# Mutating a nanobody against a bacterial acylphosphatase

Target, a bacterial acylphosphatase: MEKVLYKIVVKGKVQGVWFRKYTFNEATRLGIKGFVKNEINNTVYIEAEGTLTTLNEFVKWLHKGSPLSKVSLVTFEMDKLKYYKNFEIYS

Starting binder, a 123-residue nanobody (VHH): QVQLQESGGGLVQAGSSLRLACAATGSILRIINMGWYRQAPGKQRGMVAIIYSDDVLSYADSVKGRFTISRDNAKNTVYLQMNSLKPEDTATYYCHAHIIIREGGRPRVGSYWGQGTQVTVSS

The site spans a target helix, from Leu52 to His63, and a neighboring strand, from Ser72 to Asp79. On the helix, the binder's Ile50 and Tyr52 meet His63, while its Tyr52 and Asp54 meet Lys60. On the strand, the binder's Ile32, His98 and Val109 gather around Phe76, and its framework residues Tyr37 and Trp113 rest on Leu73. Numbering is sequential along each chain and follows no antibody scheme.

All structures and outcomes here are predictions, with no affinity measurements behind them. Each round makes one mutation in the template, the best design so far, and is judged against it.

## Round 1: I32Y

Problem: What does I32Y do in the binder's CDR1?

Solution: Computed binding goes down sharply. Ile32 rests against the target's Phe76, whereas the tyrosine variant cannot be placed on the target with confidence. The larger ring may not fit this space.

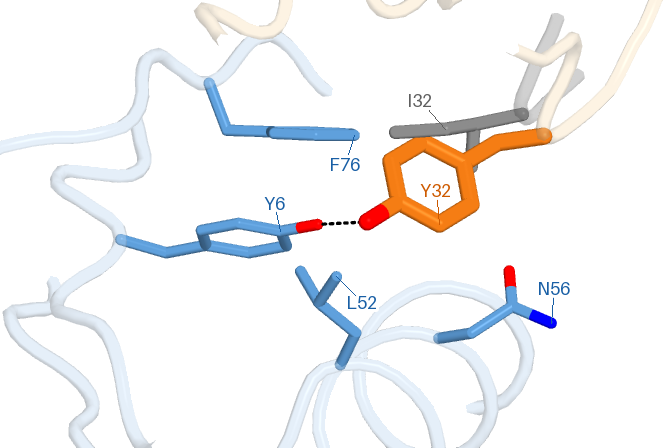
I32Y near target Tyr6, Leu52, Asn56 and Phe76, with the old side chain gray, the new one orange and target residues blue. Here and below, any dashes link polar atoms that lie close in one sampled model; the text counts only contacts that most of the models share.

## Round 2: Y52Q

Problem: How does Y52Q in CDR2 fare?

Solution: It is strongly disfavored by the calculation. Tyr52 lies against the target's Lys60 and hydrogen-bonds to its His63; with glutamine, no reliable binding arrangement emerges. Glutamine can also form hydrogen bonds, so the missing aromatic surface is the likelier cause.

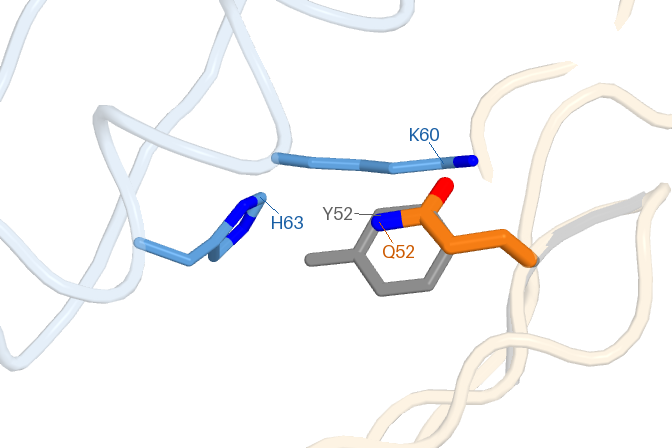
Y52Q laid onto the template's pose, with target Lys60 and His63.

## Round 3: G110R

Problem: What follows from G110R in CDR3?

Solution: The modelled interface improves. Gly110 makes no lasting contact, but arginine reaches the target's Glu77 and forms a salt bridge. Pairing with this acidic side chain on the strand plausibly explains the gain. G110R joins the template.

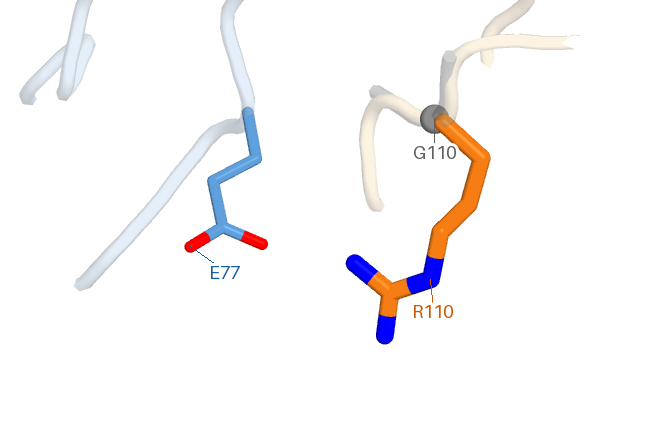
G110R with target Glu77.

## Round 4: I100T

Problem: How does I100T in CDR3 compare with the template?

Solution: The variant is expected to be a weaker binder. Ile100 only grazes the target's Leu52, and the smaller, more polar threonine keeps no steady contact. So light a touch explains little, though isoleucine might also support the shape of the loop.

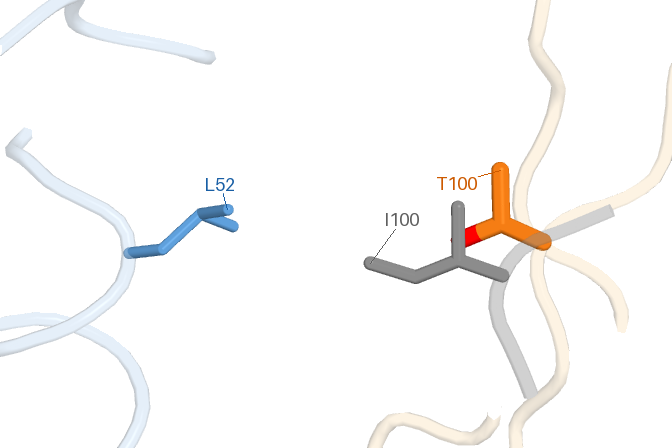
I100T with target Leu52.

## Round 5: V109E

Problem: What is the effect of V109E in CDR3?

Solution: The predicted effect is strongly negative. Val109 nestles against the target's Phe76 and Met78, while the glutamate variant finds no dependable position. Burying a carboxylate among these nonpolar side chains would strip it of water without supplying a partner, a likely reason for the loss.

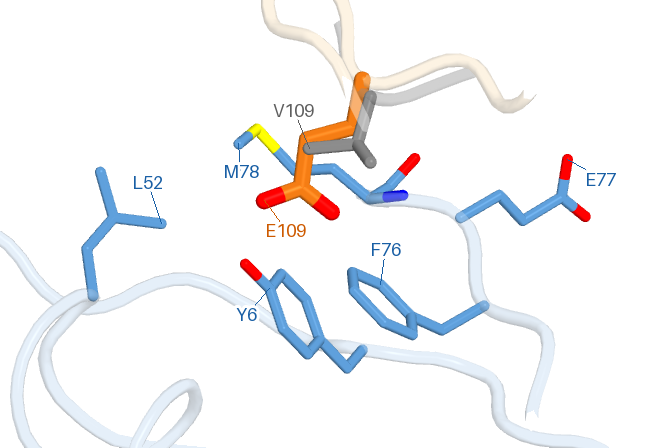
V109E laid onto the template's pose, with target Tyr6, Leu52, Phe76, Glu77 and Met78.

## Round 6: H98I

Problem: What happens with H98I in CDR3?

Solution: The modelled interface deteriorates badly. His98 both leans on the target's Phe76 and hydrogen-bonds to that residue's backbone. With isoleucine, the binder's placement becomes uncertain. This side chain offers neither a flat ring nor a hydrogen bond, and either absence could matter.

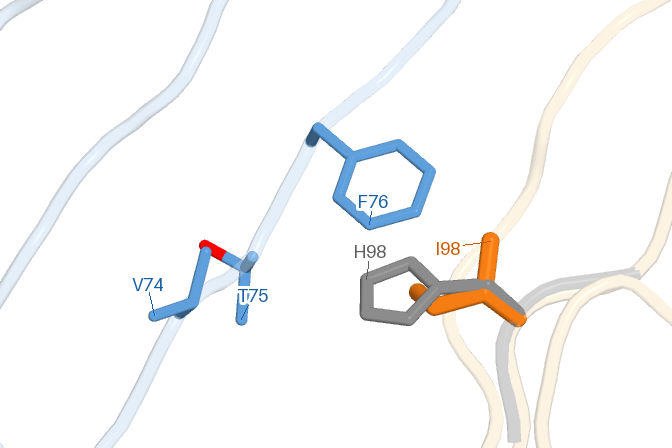
H98I laid onto the template's pose, with target Val74, Thr75 and Phe76.

## Round 7: Y52Q

Problem: What does Y52Q do now that the template carries Arg110?

Solution: Computed binding again goes down steeply. Here Tyr52 lies against the target's Lys60 and His63 and hydrogen-bonds to the latter, and the glutamine variant yields no trustworthy complex. The salt bridge added on the strand apparently cannot offset losing the ring on the helix.

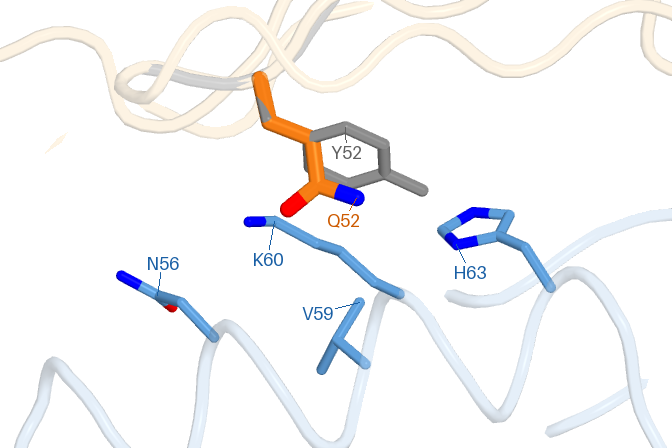
Y52Q laid onto the template's pose, with target Asn56, Val59, Lys60 and His63.

## Round 8: V109K

Problem: How does V109K in CDR3 fare?

Solution: This variant is expected to be a much weaker binder. Valine's fit against the target's Phe76 and Met78 gives way to an ill-defined complex. Since both charges fare poorly, this patch probably calls for a compact, nonpolar side chain.

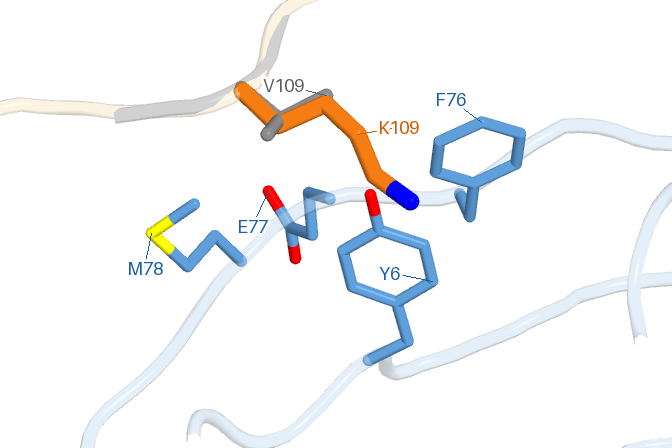
V109K laid onto the template's pose, with target Tyr6, Phe76, Glu77 and Met78.

## Round 9: Y52W

Problem: What follows from Y52W in CDR2?

Solution: Computed binding goes up. Tryptophan gives up tyrosine's hydrogen bond to the target's His63, but still covers Lys60 and His63 and now reaches Val59. Together with the glutamine results, this suggests that broad aromatic packing matters more here than the hydrogen bond. Y52W is carried forward.

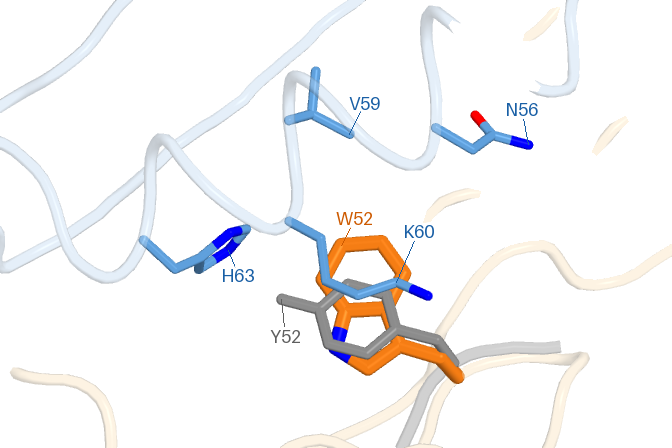
Y52W with target Asn56, Val59, Lys60 and His63.

## Round 10: I32Y

Problem: What does I32Y do in a template with Trp52 and Arg110?

Solution: It is again heavily disfavored by the calculation. Ile32 still touches the target's Phe76, and tyrosine once more leaves the binder without a convincing placement. The repeat supports the idea of local crowding that gains elsewhere do not relieve.

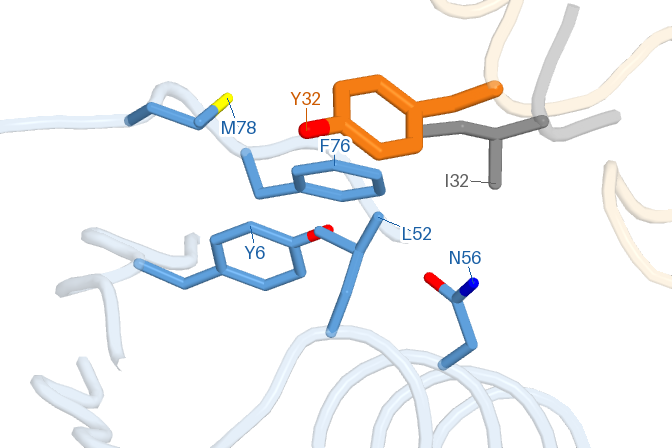
I32Y with target Tyr6, Leu52, Asn56, Phe76 and Met78.

## Round 11: I50F

Problem: What is the effect of I50F in CDR2?

Solution: The predicted effect is large and negative. Ile50 sits against the target's His63, but phenylalanine holds no steady contact. The binder's His98 and Ser111 gain hydrogen bonds to the target's Thr75 without making up the loss. The ring may be too bulky, shifting how the binder sits.

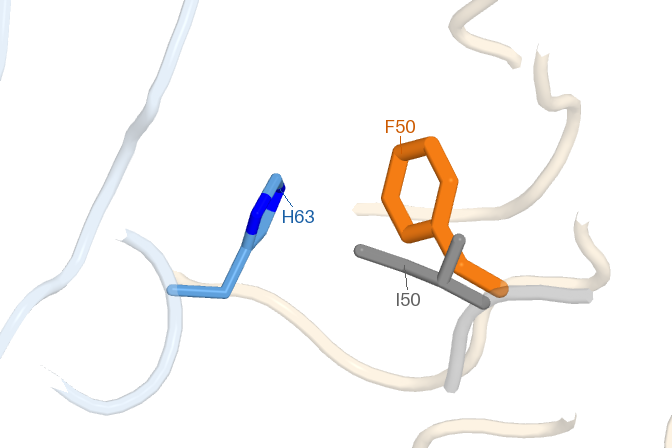
I50F with target His63.

## Round 12: S111P

Problem: What happens with S111P in CDR3?

Solution: The mutation is favored by the calculation. Ser111 only brushes the target's Thr75, whereas proline settles against its Glu77. The binder's Arg110 also gains a hydrogen bond to the backbone of the target's Met78. Proline restricts backbone motion and may hold the loop in a shape that suits the strand. S111P enters the template.

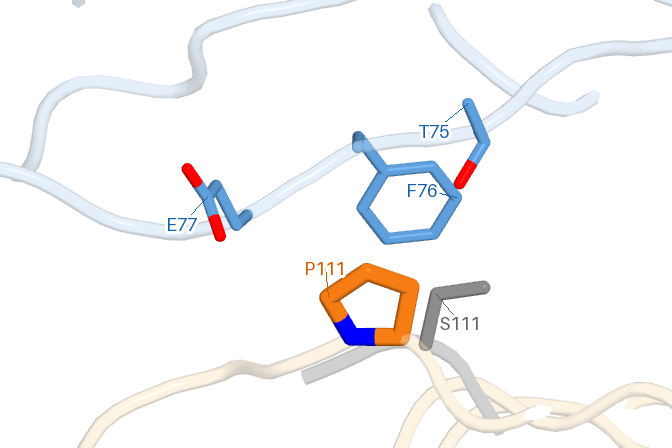
S111P with target Thr75, Phe76 and Glu77.

## Round 13: S58I

Problem: How does S58I in CDR2 compare with the template?

Solution: The variant is expected to be a stronger binder. Ser58 has no stable partner, while isoleucine lays nonpolar surface against the target's His63. The binder's Trp52 leaves His63 and picks up the target's Asn56 and Phe76, and the binder's Ile32 loses its contact with Phe76. The gain may reflect both the new packing and this rearrangement. S58I is kept.

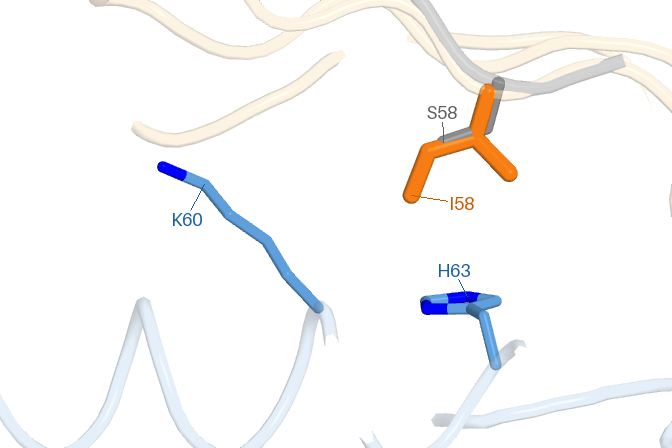
S58I with target Lys60 and His63.

## Round 14: I50L

Problem: What does I50L do in CDR2?

Solution: Computed binding is essentially unchanged. Leucine rests on the target's His63 as isoleucine does. Set beside the phenylalanine result, this suggests that a medium aliphatic side chain suits the position, with either branching pattern. The template retains Ile50.

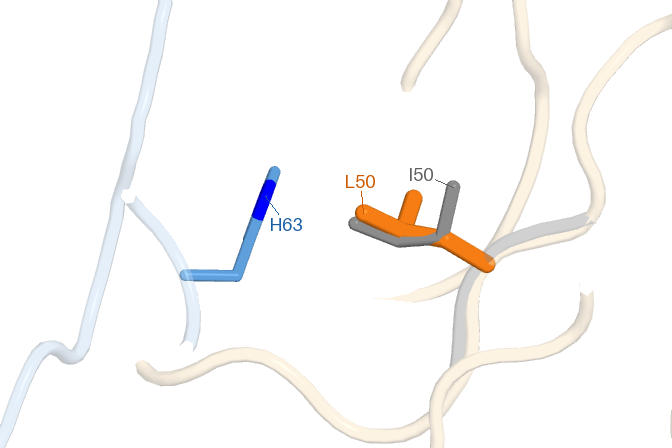
I50L with target His63.

## Round 15: D54E

Problem: How does D54E in CDR2 fare?

Solution: The modelled interface deteriorates sharply. Asp54 forms a salt bridge with the target's Lys60, despite the like charge of the target's Glu57 nearby. Glutamate keeps the charge but makes no lasting contact. The binder's Trp52 also returns to the target's His63, losing Asn56, Val59 and Phe76. One extra methylene seems enough to upset the geometry along the helix.

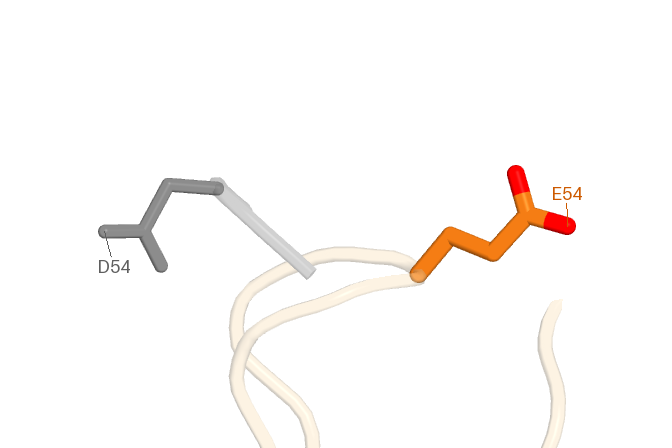
D54E with the old binder laid onto the new pose and no target residue near enough to draw.

## Round 16: H98Y

Problem: What follows from H98Y in CDR3?

Solution: Computed binding goes down. Tyrosine preserves the packing and backbone hydrogen bond at the target's Phe76, but lacks the bond His98 now makes to its Thr75. The binder's Trp52 and Val109 both lose Phe76, and Val109 also loses the target's Tyr6. A polar ring seems to replace histidine better than isoleucine does, though this longer one may displace its neighbors.

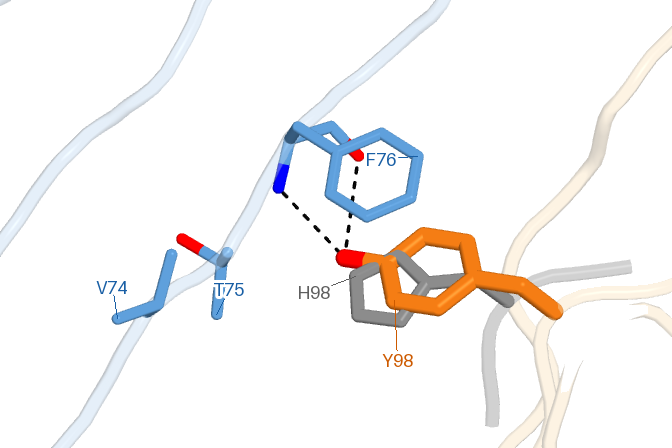
H98Y with target Val74, Thr75 and Phe76.

## Round 17: D54Y

Problem: What is the effect of D54Y in CDR2?

Solution: The predicted effect is strongly negative. The salt bridge to the target's Lys60 disappears, and tyrosine finds no steady partner. The binder's Val56 also loses Lys60, and its Trp52 loses the target's Phe76. As glutamate fares poorly too, this position probably depends on both aspartate's charge and its short reach.

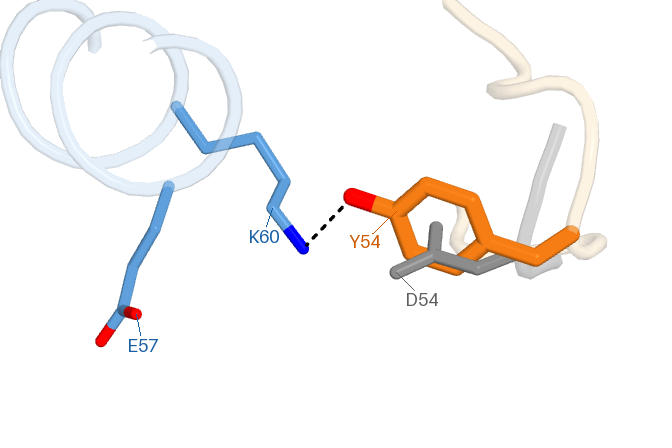
D54Y with target Glu57 and Lys60.

## The final design and what the target wants

The best design carries Y52W, S58I, G110R and S111P. It is expected to be a far stronger binder than the start, and its interface is modelled with confidence.

Final sequence: QVQLQESGGGLVQAGSSLRLACAATGSILRIINMGWYRQAPGKQRGMVAIIWSDDVLIYADSVKGRFTISRDNAKNTVYLQMNSLKPEDTATYYCHAHIIIREGGRPRVRPYWGQGTQVTVSS

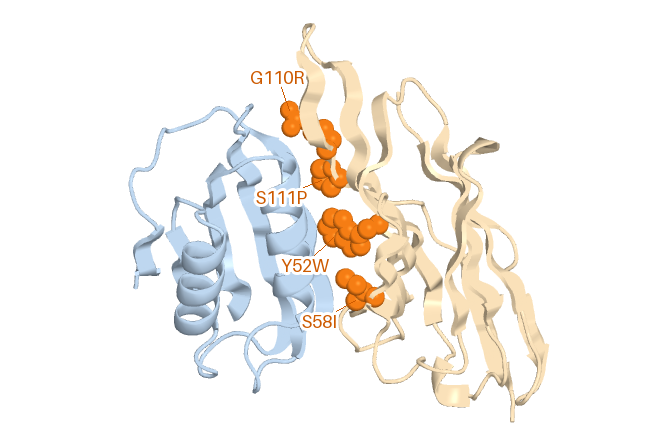
The whole final complex, with the target pale blue, the binder pale orange and side chains that differ from the start as orange spheres.

On the helix, the predictions favor a broad aromatic ring at binder position 52, where tryptophan spans the target's Asn56, Val59 and Lys60 and reaches Phe76 on the strand. They also favor medium aliphatic side chains at binder positions 50 and 58 against the target's His63, and aspartate at binder position 54 to pair with its Lys60.

Along the strand, they favor compact packing combined with hydrogen bonds. The binder's His98 bonds to the target's Thr75 and Phe76 backbone. Its Val109 fits against the target's Tyr6, Phe76 and Met78, and its Pro111 lies on the target's Glu77. The binder's Arg110 first pairs with Glu77, but in the final model it bonds to the Met78 backbone instead. Framework Tyr37 and Trp113 cover the target's Leu73, though no round tests them.

The predictions disfavor tyrosine at binder position 32, phenylalanine at 50, glutamine at 52, glutamate or tyrosine at 54, isoleucine or tyrosine at 98, threonine at 100 and either charge at 109. Across this site, the size and reach of a side chain appear to count as much as its chemical class.